The binder covers a patch of Clostridium nitroreductase where helices and loops present aromatic and aliphatic side chains alongside polar and charged ones.

Target sequence: MELIDIMSKRYSCRSFSDKKISREDLELILKSGYLAPVGKGQYDQLLITVIENKDLLNEFDKVGSTFFGGEIKHPTYSANTILLVSAKKCENELVHYCNASCIIENMILMATNLRIQSVYLLGAIEAVKNDLEFCKKLGLEDEYFPVAAMALGYDSSGIKDIAKSNKIKTSYHL

Starting design, an 82-residue helical minibinder: GLEATKEALVETMVEEGLDVEESRRLAMRVAFAMFRAANPDAAEDDDDLAVEFMGSPEFRMAQEALAIGKRLLEEREARRRQ

A model of the two together, with the target as the first chain:
């Protein structure tokens, strides 16, 4: 599959089945994240946490729900795998949001190439970032803070073919 | 309004001595409820809803209340150590 075809097939999955991804596919997805550009080559400042433990997944939902005042019960869309990108604490967090975005987009595209669905998690990660007790359970202690996350799995309705015609205004100075 | 609600949130945080997590849960519950009331046609999709909420004056009010409440509780704790 050509790269542009993979990018065209990518979509945000908001309903995951209980089918688990294989270890082989997970390792390919993680490797694609490692290959993303990172500012100053500071890969040692980053941590990817793979969350497939059922109790931790349920707690991620419970904690994430607090961003929505408790009204959205499954802000992770019932995914069986969450990939969390964390960074070492620092004064200027902006660069790590850039790093995590590149890492997660690579992993999203690799998943799509493997016919695995995903979604960038928003809202839920804001609540997780600010729940220090849950961060300790994830092994982040005082060293790392959550930056961004994605859910990963198989669409409960089967893979979708969503036509996309998005365009960004483009200015040329050839 | 939003200013009165912000003041009420801060007052509750300080009077009840809420920790960070309790304060955030309270502020988000109040802010999200106000946001939903002001935006009955808000997106059904949770991620789109999160984007709309994050850009709302209700969310901004909650963040301001949390910052003020945190500062006031820290000042109270610092005085107790003296």
């Amino acid at each position: 599959m050509e790269l542009i075809d993979i990018m065209s097939k990518r979509y945000s999955c908001r309903s995951f089945s209980d089918k688990k991804i294989s270890r082989e596919d997970l390792e390919l997805i993680l490797k694609s994240g490692y290959l993303a550009p990172v500012g100053k080559g500071q890969y040692d400042q980053l941590l990817i946490t793979v969350i497939e433990n059922k109790d931790l997944l349920n707690e991620f939902d419970k904690v994430g729900s607090t961003f929505f005042g408790g009204e959205i019960k499954h802000p992770t869309y019932s995914a069986n795998t969450i990939l969390l990108v964390s960074a070492k604490k620092c004064e200027n967090e902006l660069v790590h949001y850039c790093n995590a975005s590149c890492i997660i987009e690579n992993m999203i595209l690799m998943a799509t190439n493997l016919r695995i669905q995903s979604v960038y998690l928003l809202g839920a990660i804001e609540a997780v970032k600010n729940d220090l007790e849950f961060c300790k359970k994830l092994g982040l202690e005082d060293e790392y803070f959550p930056v961004a996350a994605m859910a990963l799995g198989y669409d409960s309705s089967g893979i979708k073919d969503i036509a996309k015609s998005n365009k960004i205004k483009t200015s040329y100075h050839l | 309004g939003l200013e009165a609600t912000k003041e009420a949130l801060v007052e509750t945080m300080v009077e009840e001595g809420l920790d960070v997590e309790e304060s955030r849960r309270l502020a988000m519950r109040v802010a999200f409820a106000m946001f939903r009331a002001a935006n009955p046609d808000a997106a059904e999709d949770d991620d789109d809803l999160a984007v709309e909420f994050m850009g709302s004056p209700e969310f901004r009010m909650a963040q301001e209340a949390l910052a003020i409440g945190k500062r006031l509780l820290e000042e109270r704790e610092a005085r107790r150590r003296q």

All structures and effects described here come from computation, not from experiment. Each mutant carries substitutions in the binder and is compared with the template, the best design up to that point.

## Mutant 1

After R36K and M54E, does the binder bind the target more or less avidly?

Result: Far less avidly, by prediction. In the template, Arg36 forms a salt bridge with target Glu71, and Met54 rests against target Phe67. The mutant cannot be placed reliably. A charge beside an aromatic ring may be costly, but neither substitution is tested alone.

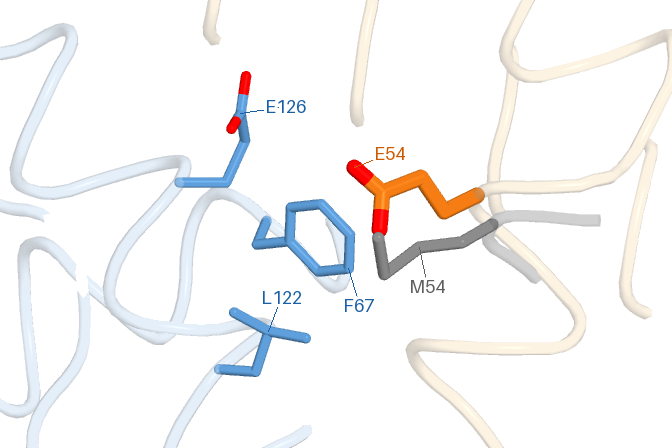
M54E near target Phe67, Leu122 and Glu126, with the old side chain gray, the new one orange and target residues blue. These views use one predicted model apiece and draw its polar contacts as dashes; the text follows the consensus of the predictions, so the two can differ.

## Mutant 2

Should I expect E21Y and M28Y to boost binding?

Result: No, expect a steep decline. Binder Glu21 sits near the like charges of target Asp131 and Glu133, while binder Met28 grazes target Thr66, Phe67 and Gly69. The tyrosines may be too bulky for helix 2 here, though no dependable structure confirms this.

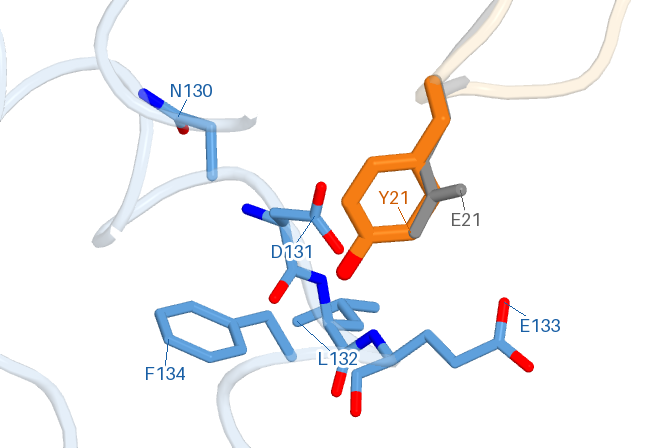
E21Y, overlaid on the template's pose, near target Asn130, Asp131 and Glu133.

## Mutant 3

What do F32V, R36P and D46L do to the interaction?

Result: They are predicted to loosen it greatly. In the template, Phe32 lies against target Phe68 and Glu71, Arg36 pairs with that glutamate, and Asp46 meets target Ile72 and Tyr77. The mutant's position is uncertain. Losing the ring and putting proline into helix 2 could both hurt.

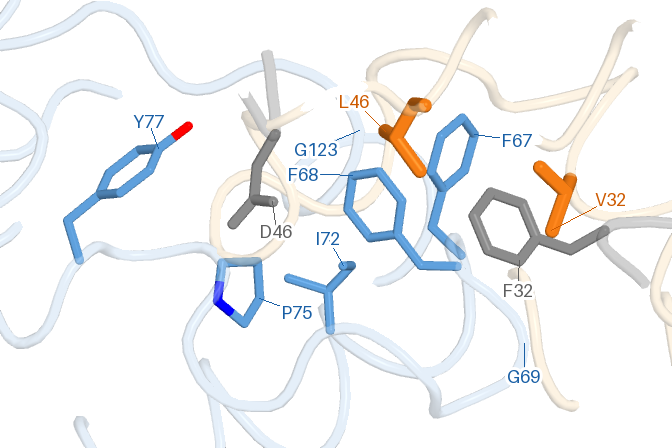
D46L and F32V, overlaid on the template's pose, near target Phe68, Ile72 and Tyr77.

## Mutant 4

Could you tell me whether R29Y and D45K make this a weaker binder?

Result: Yes, it is computed to be weaker. Binder Arg29 only brushes target Gly69, whereas Asp45, in a binder loop, forms a salt bridge with target Arg14. Lysine would presumably turn that attraction into repulsion, but the new contacts are unresolved.

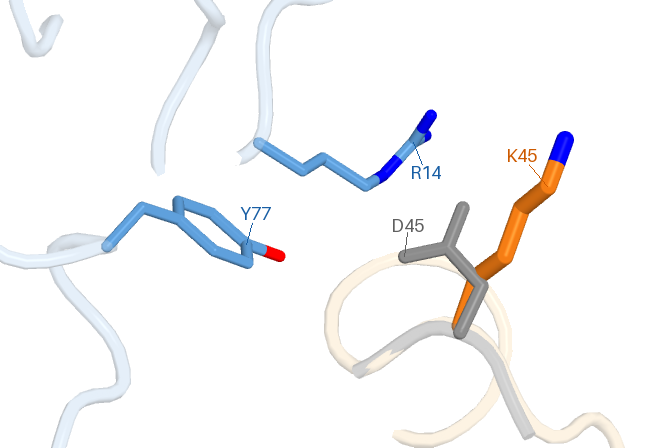
D45K near target Arg14 and Tyr77.

## Mutant 5

Is binding impaired by R24L?

Result: Yes, severely, according to the prediction. Arg24, on binder helix 2, leans on target Asn130. With leucine there, no trustworthy complex emerges, which suggests that hydrophobicity alone is not enough at this position.

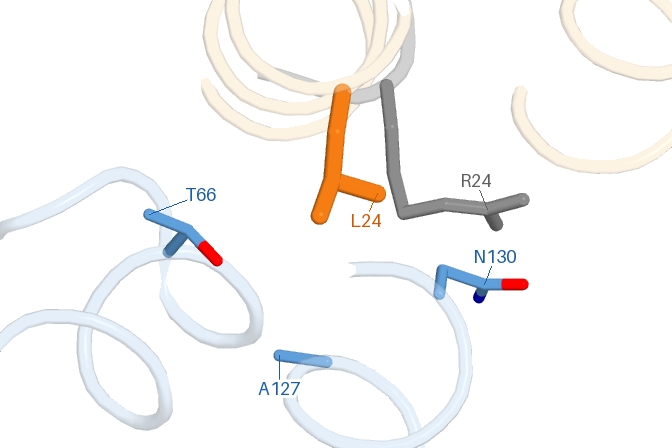
R24L near target Thr66, Ala127 and Asn130.

## Mutant 6

Is the mutant with M28L and F53N worth pursuing for binding?

Result: No, its modelled binding is much worse. Target Phe67 is touched lightly by binder Met28 and more fully by Phe53 on binder helix 3. A small, polar asparagine probably forfeits that aromatic packing, though the binding mode is unclear and M28L may contribute.

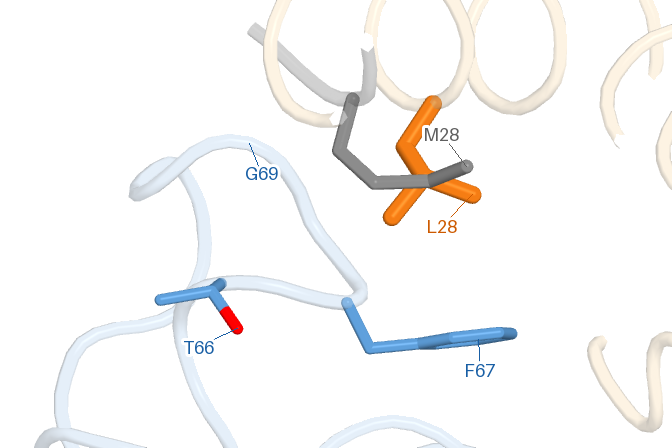
M28L near target Thr66, Phe67 and Gly69.

## Mutant 7

After R24F, is the target bound more or less avidly?

Result: More avidly, the prediction suggests. Binder Phe24 keeps arginine's contact with target Asn130 and also reaches target Phe67, Glu126 and Ala127. Binder Val20, Glu21 and Met28 now settle against target Asn130, Asp131 and Phe67, respectively. A broad, flat ring seems to fill this site as leucine cannot. This mutant becomes the template.

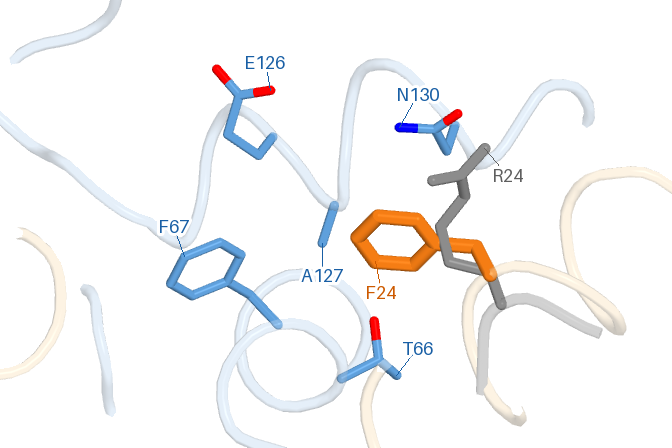
R24F near target Phe67, Glu126, Ala127 and Asn130.

## Mutant 8

Should I expect a boost from F32A and D47G?

Result: No, expect binding to decline. Binder Ala32 still meets target Phe68 but no longer Glu71. Binder Gly47 gives up aspartate's salt bridge to target Arg14 and hydrogen bond to target Tyr77. Other contacts shift, including a new salt bridge from binder Asp48 to target Arg14, but apparently fail to compensate.

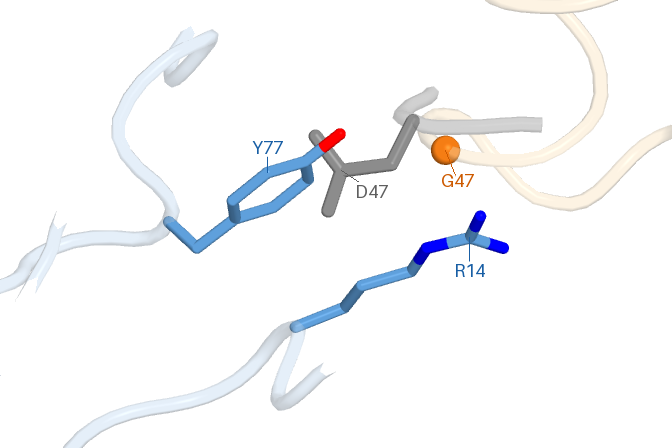
D47G near target Arg14 and Tyr77, with the template overlaid on the mutant's pose.

## Mutant 9

What does F32H do to the interaction?

Result: It loosens the modelled interaction. Binder His32 still lies against target Phe68 and Glu71, and even adds a hydrogen bond to the backbone of that phenylalanine. The contacts alone do not explain the decline; perhaps burying a more polar ring costs more than the bond repays.

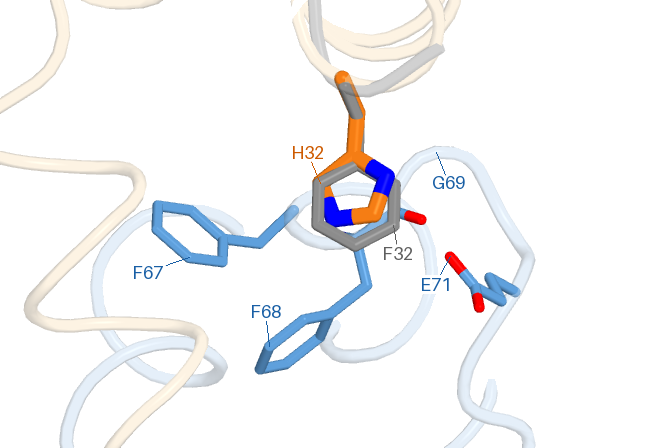
F32H near target Phe68 and Glu71.

## Mutant 10

Might E21R, F32V and R36K make this a weaker binder?

Result: Yes, a weaker one is predicted. Binder Arg21 replaces a like-charge pairing with salt bridges to target Glu59 and Asp131. However, binder Val32 loses target Glu71, and binder Lys36 only skims it where arginine forms a salt bridge. Packing on target Arg14 and Tyr77 also thins, so the losses may outweigh the gain.

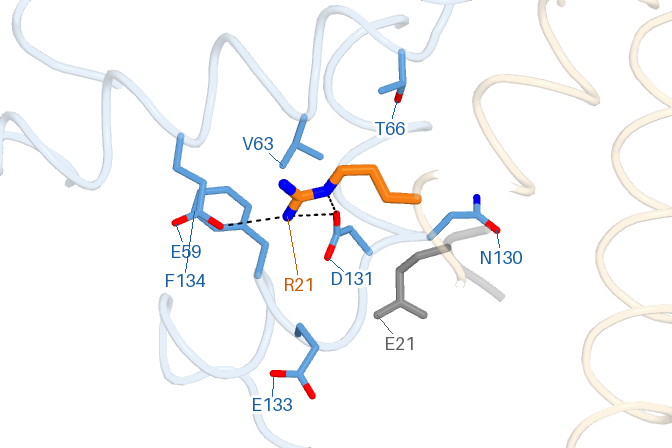
E21R near target Glu59, Asp131 and Glu133.

## Mutant 11

Is binding impaired by D46E, D47K and L49W?

Result: Yes, it is computed to be impaired. On binder helix 3, Trp49 engages target Phe68 and Ile72, which leucine hardly reaches. But binder Glu46 loses its hold on target Ile72 and Tyr77, and binder Lys47 brings a positive charge to target Arg14. That arginine's salt bridges with binder positions 45 and 47 vanish, a plausible cause.

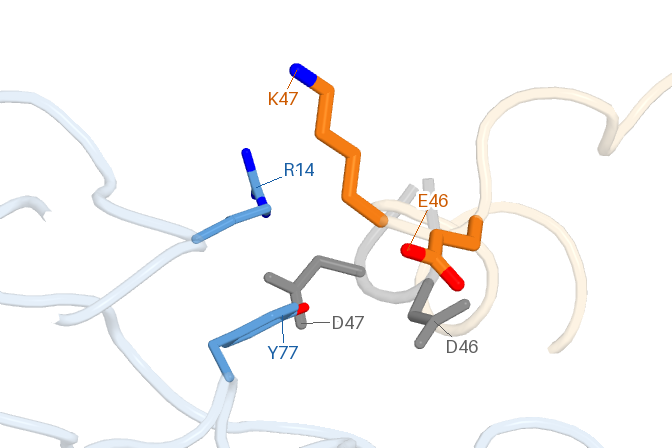
D47K and D46E near target Arg14 and Tyr77, with the template overlaid on the mutant's pose.

## Mutant 12

Is the mutant with V20L and D47Q worth pursuing?

Result: Yes, it is predicted to bind far better. Binder Leu20 touches target Asn130 and Leu132, as valine does. Binder Gln47 gives up the salt bridge to target Arg14, keeps a hydrogen bond to target Tyr77 and adds one to the backbone of target Leu122. Glutamine's longer reach may help, as may leucine's extra bulk. Both substitutions enter the template.

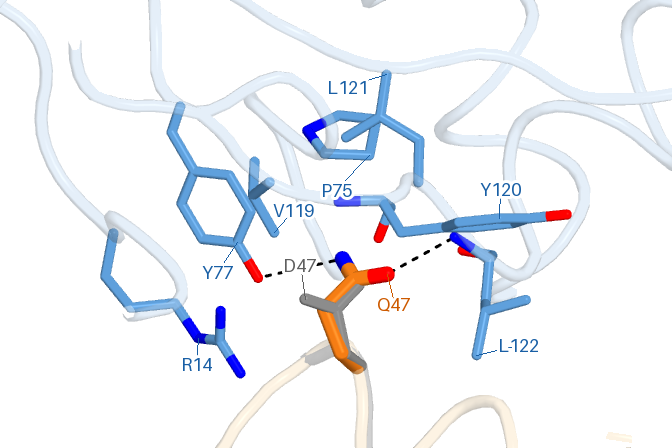
D47Q near target Arg14, Tyr77 and Leu122.

## Mutant 13

After F24Y and Q47A, does the binder hold on more or less avidly?

Result: Less avidly, as modelled. Binder Tyr24 gains a hydrogen bond to the backbone of target Ala127 but exchanges target Phe67 for Thr66. Binder Ala47 lacks glutamine's hydrogen bonds to target Tyr77 and Leu122. Either change could account for the drop.

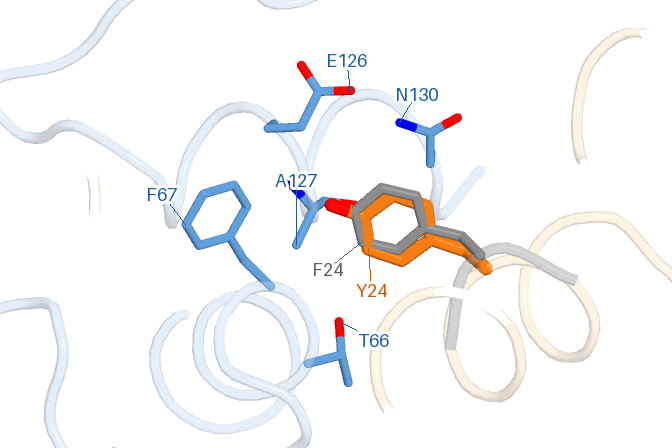
F24Y near target Thr66, Phe67 and Ala127.

## Mutant 14

Should I expect F32L and F59L to boost binding?

Result: No, expect a large decline. Binder Leu32 retains target Phe68 but loses Gly69 and Glu71. Leu59, on binder helix 4, still meets target Phe67. Branched side chains probably cover this surface less well than rings, though the two effects cannot be separated.

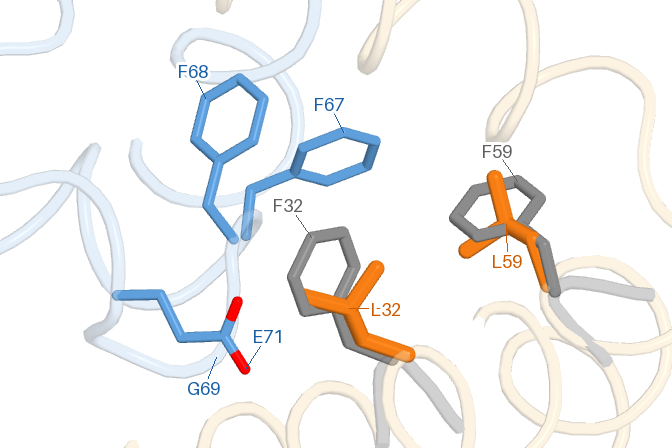
F32L and F59L near target Phe67, Phe68, Gly69 and Glu71.

## Mutant 15

What do E21T, D46P and F59Y do to the interaction?

Result: They are predicted to tighten it. Binder Thr21 removes a negative charge beside target Asp131 and hydrogen-bonds to the target backbone at Asn130 and Leu132, while binder Arg25 gains a salt bridge to that aspartate. Pro46, early in binder helix 3 where proline is often tolerated, extends its contact from target Ile72 to Pro75 and Tyr77. Binder Tyr59 stays on target Phe67. No substitution can be credited alone, and all three join the template.

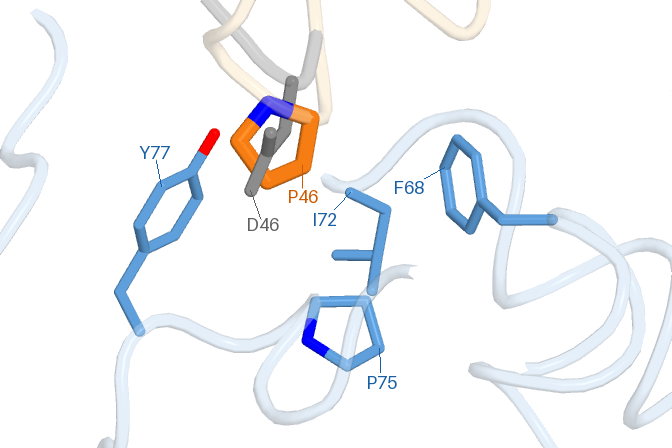
D46P near target Ile72, Pro75 and Tyr77.

## Mutant 16

Could you tell me whether L20S, F24I and A50F weaken the binder?

Result: Yes, its computed binding is much weaker. Binder Ser20 lets go of target Leu132, and binder Ile24 loses target Glu126 and Ala127. Binder Phe50 keeps alanine's contacts with target Phe68 and Leu122 and adds Gly123 and Glu126, which seemingly cannot offset the losses along helix 2.

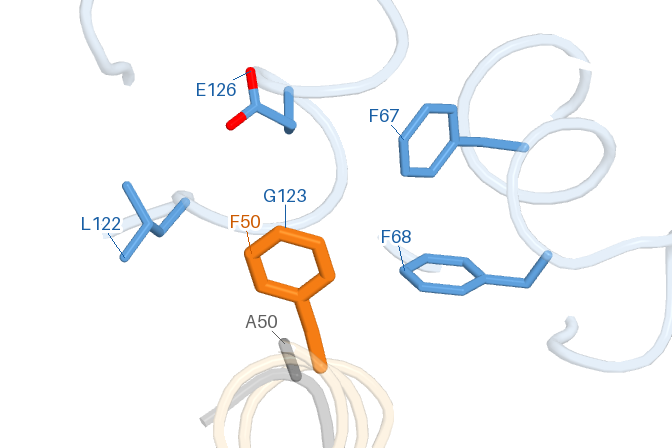
A50F near target Phe68, Leu122, Gly123 and Glu126.

## Which design ranks highest?

Mutant 15 does, with far better predicted binding than the start. It carries V20L, E21T, R24F, D46P, D47Q and F59Y.

Its sequence: GLEATKEALVETMVEEGLDLTESFRLAMRVAFAMFRAANPDAAEDPQDLAVEFMGSPEYRMAQEALAIGKRLLEEREARRRQ

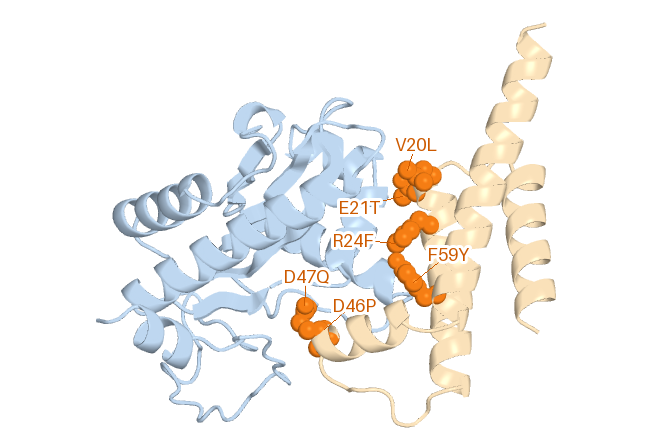
The whole final complex, with the target pale blue, the binder pale orange and side chains that differ from the start as orange spheres.

## What does this target want from a binder?

The predictions favor hydrophobic cover for target Phe67, supplied by binder Phe24, Met28, Phe53, Met54 and Tyr59, and for target Phe68, supplied by binder Phe32, Leu49 and Ala50. The case for phenylalanine at positions 24 and 32 is clearest, because single substitutions test both.

Around that core, on evidence from combined substitutions, they favor a binder with leucine at 20, a small neutral hydrogen-bonding residue at 21, proline at 46 and glutamine at 47 to reach the target backbone. Binder Arg25, Arg36 and Asp45 complement the charges of target Asp131, Glu71 and Arg14, respectively.

The predictions disfavor aliphatic residues at binder position 24 and smaller or more polar ones at 32. More tentatively, they argue against lysine near target Arg14, very short side chains at binder position 47, and asparagine or glutamate facing target Phe67.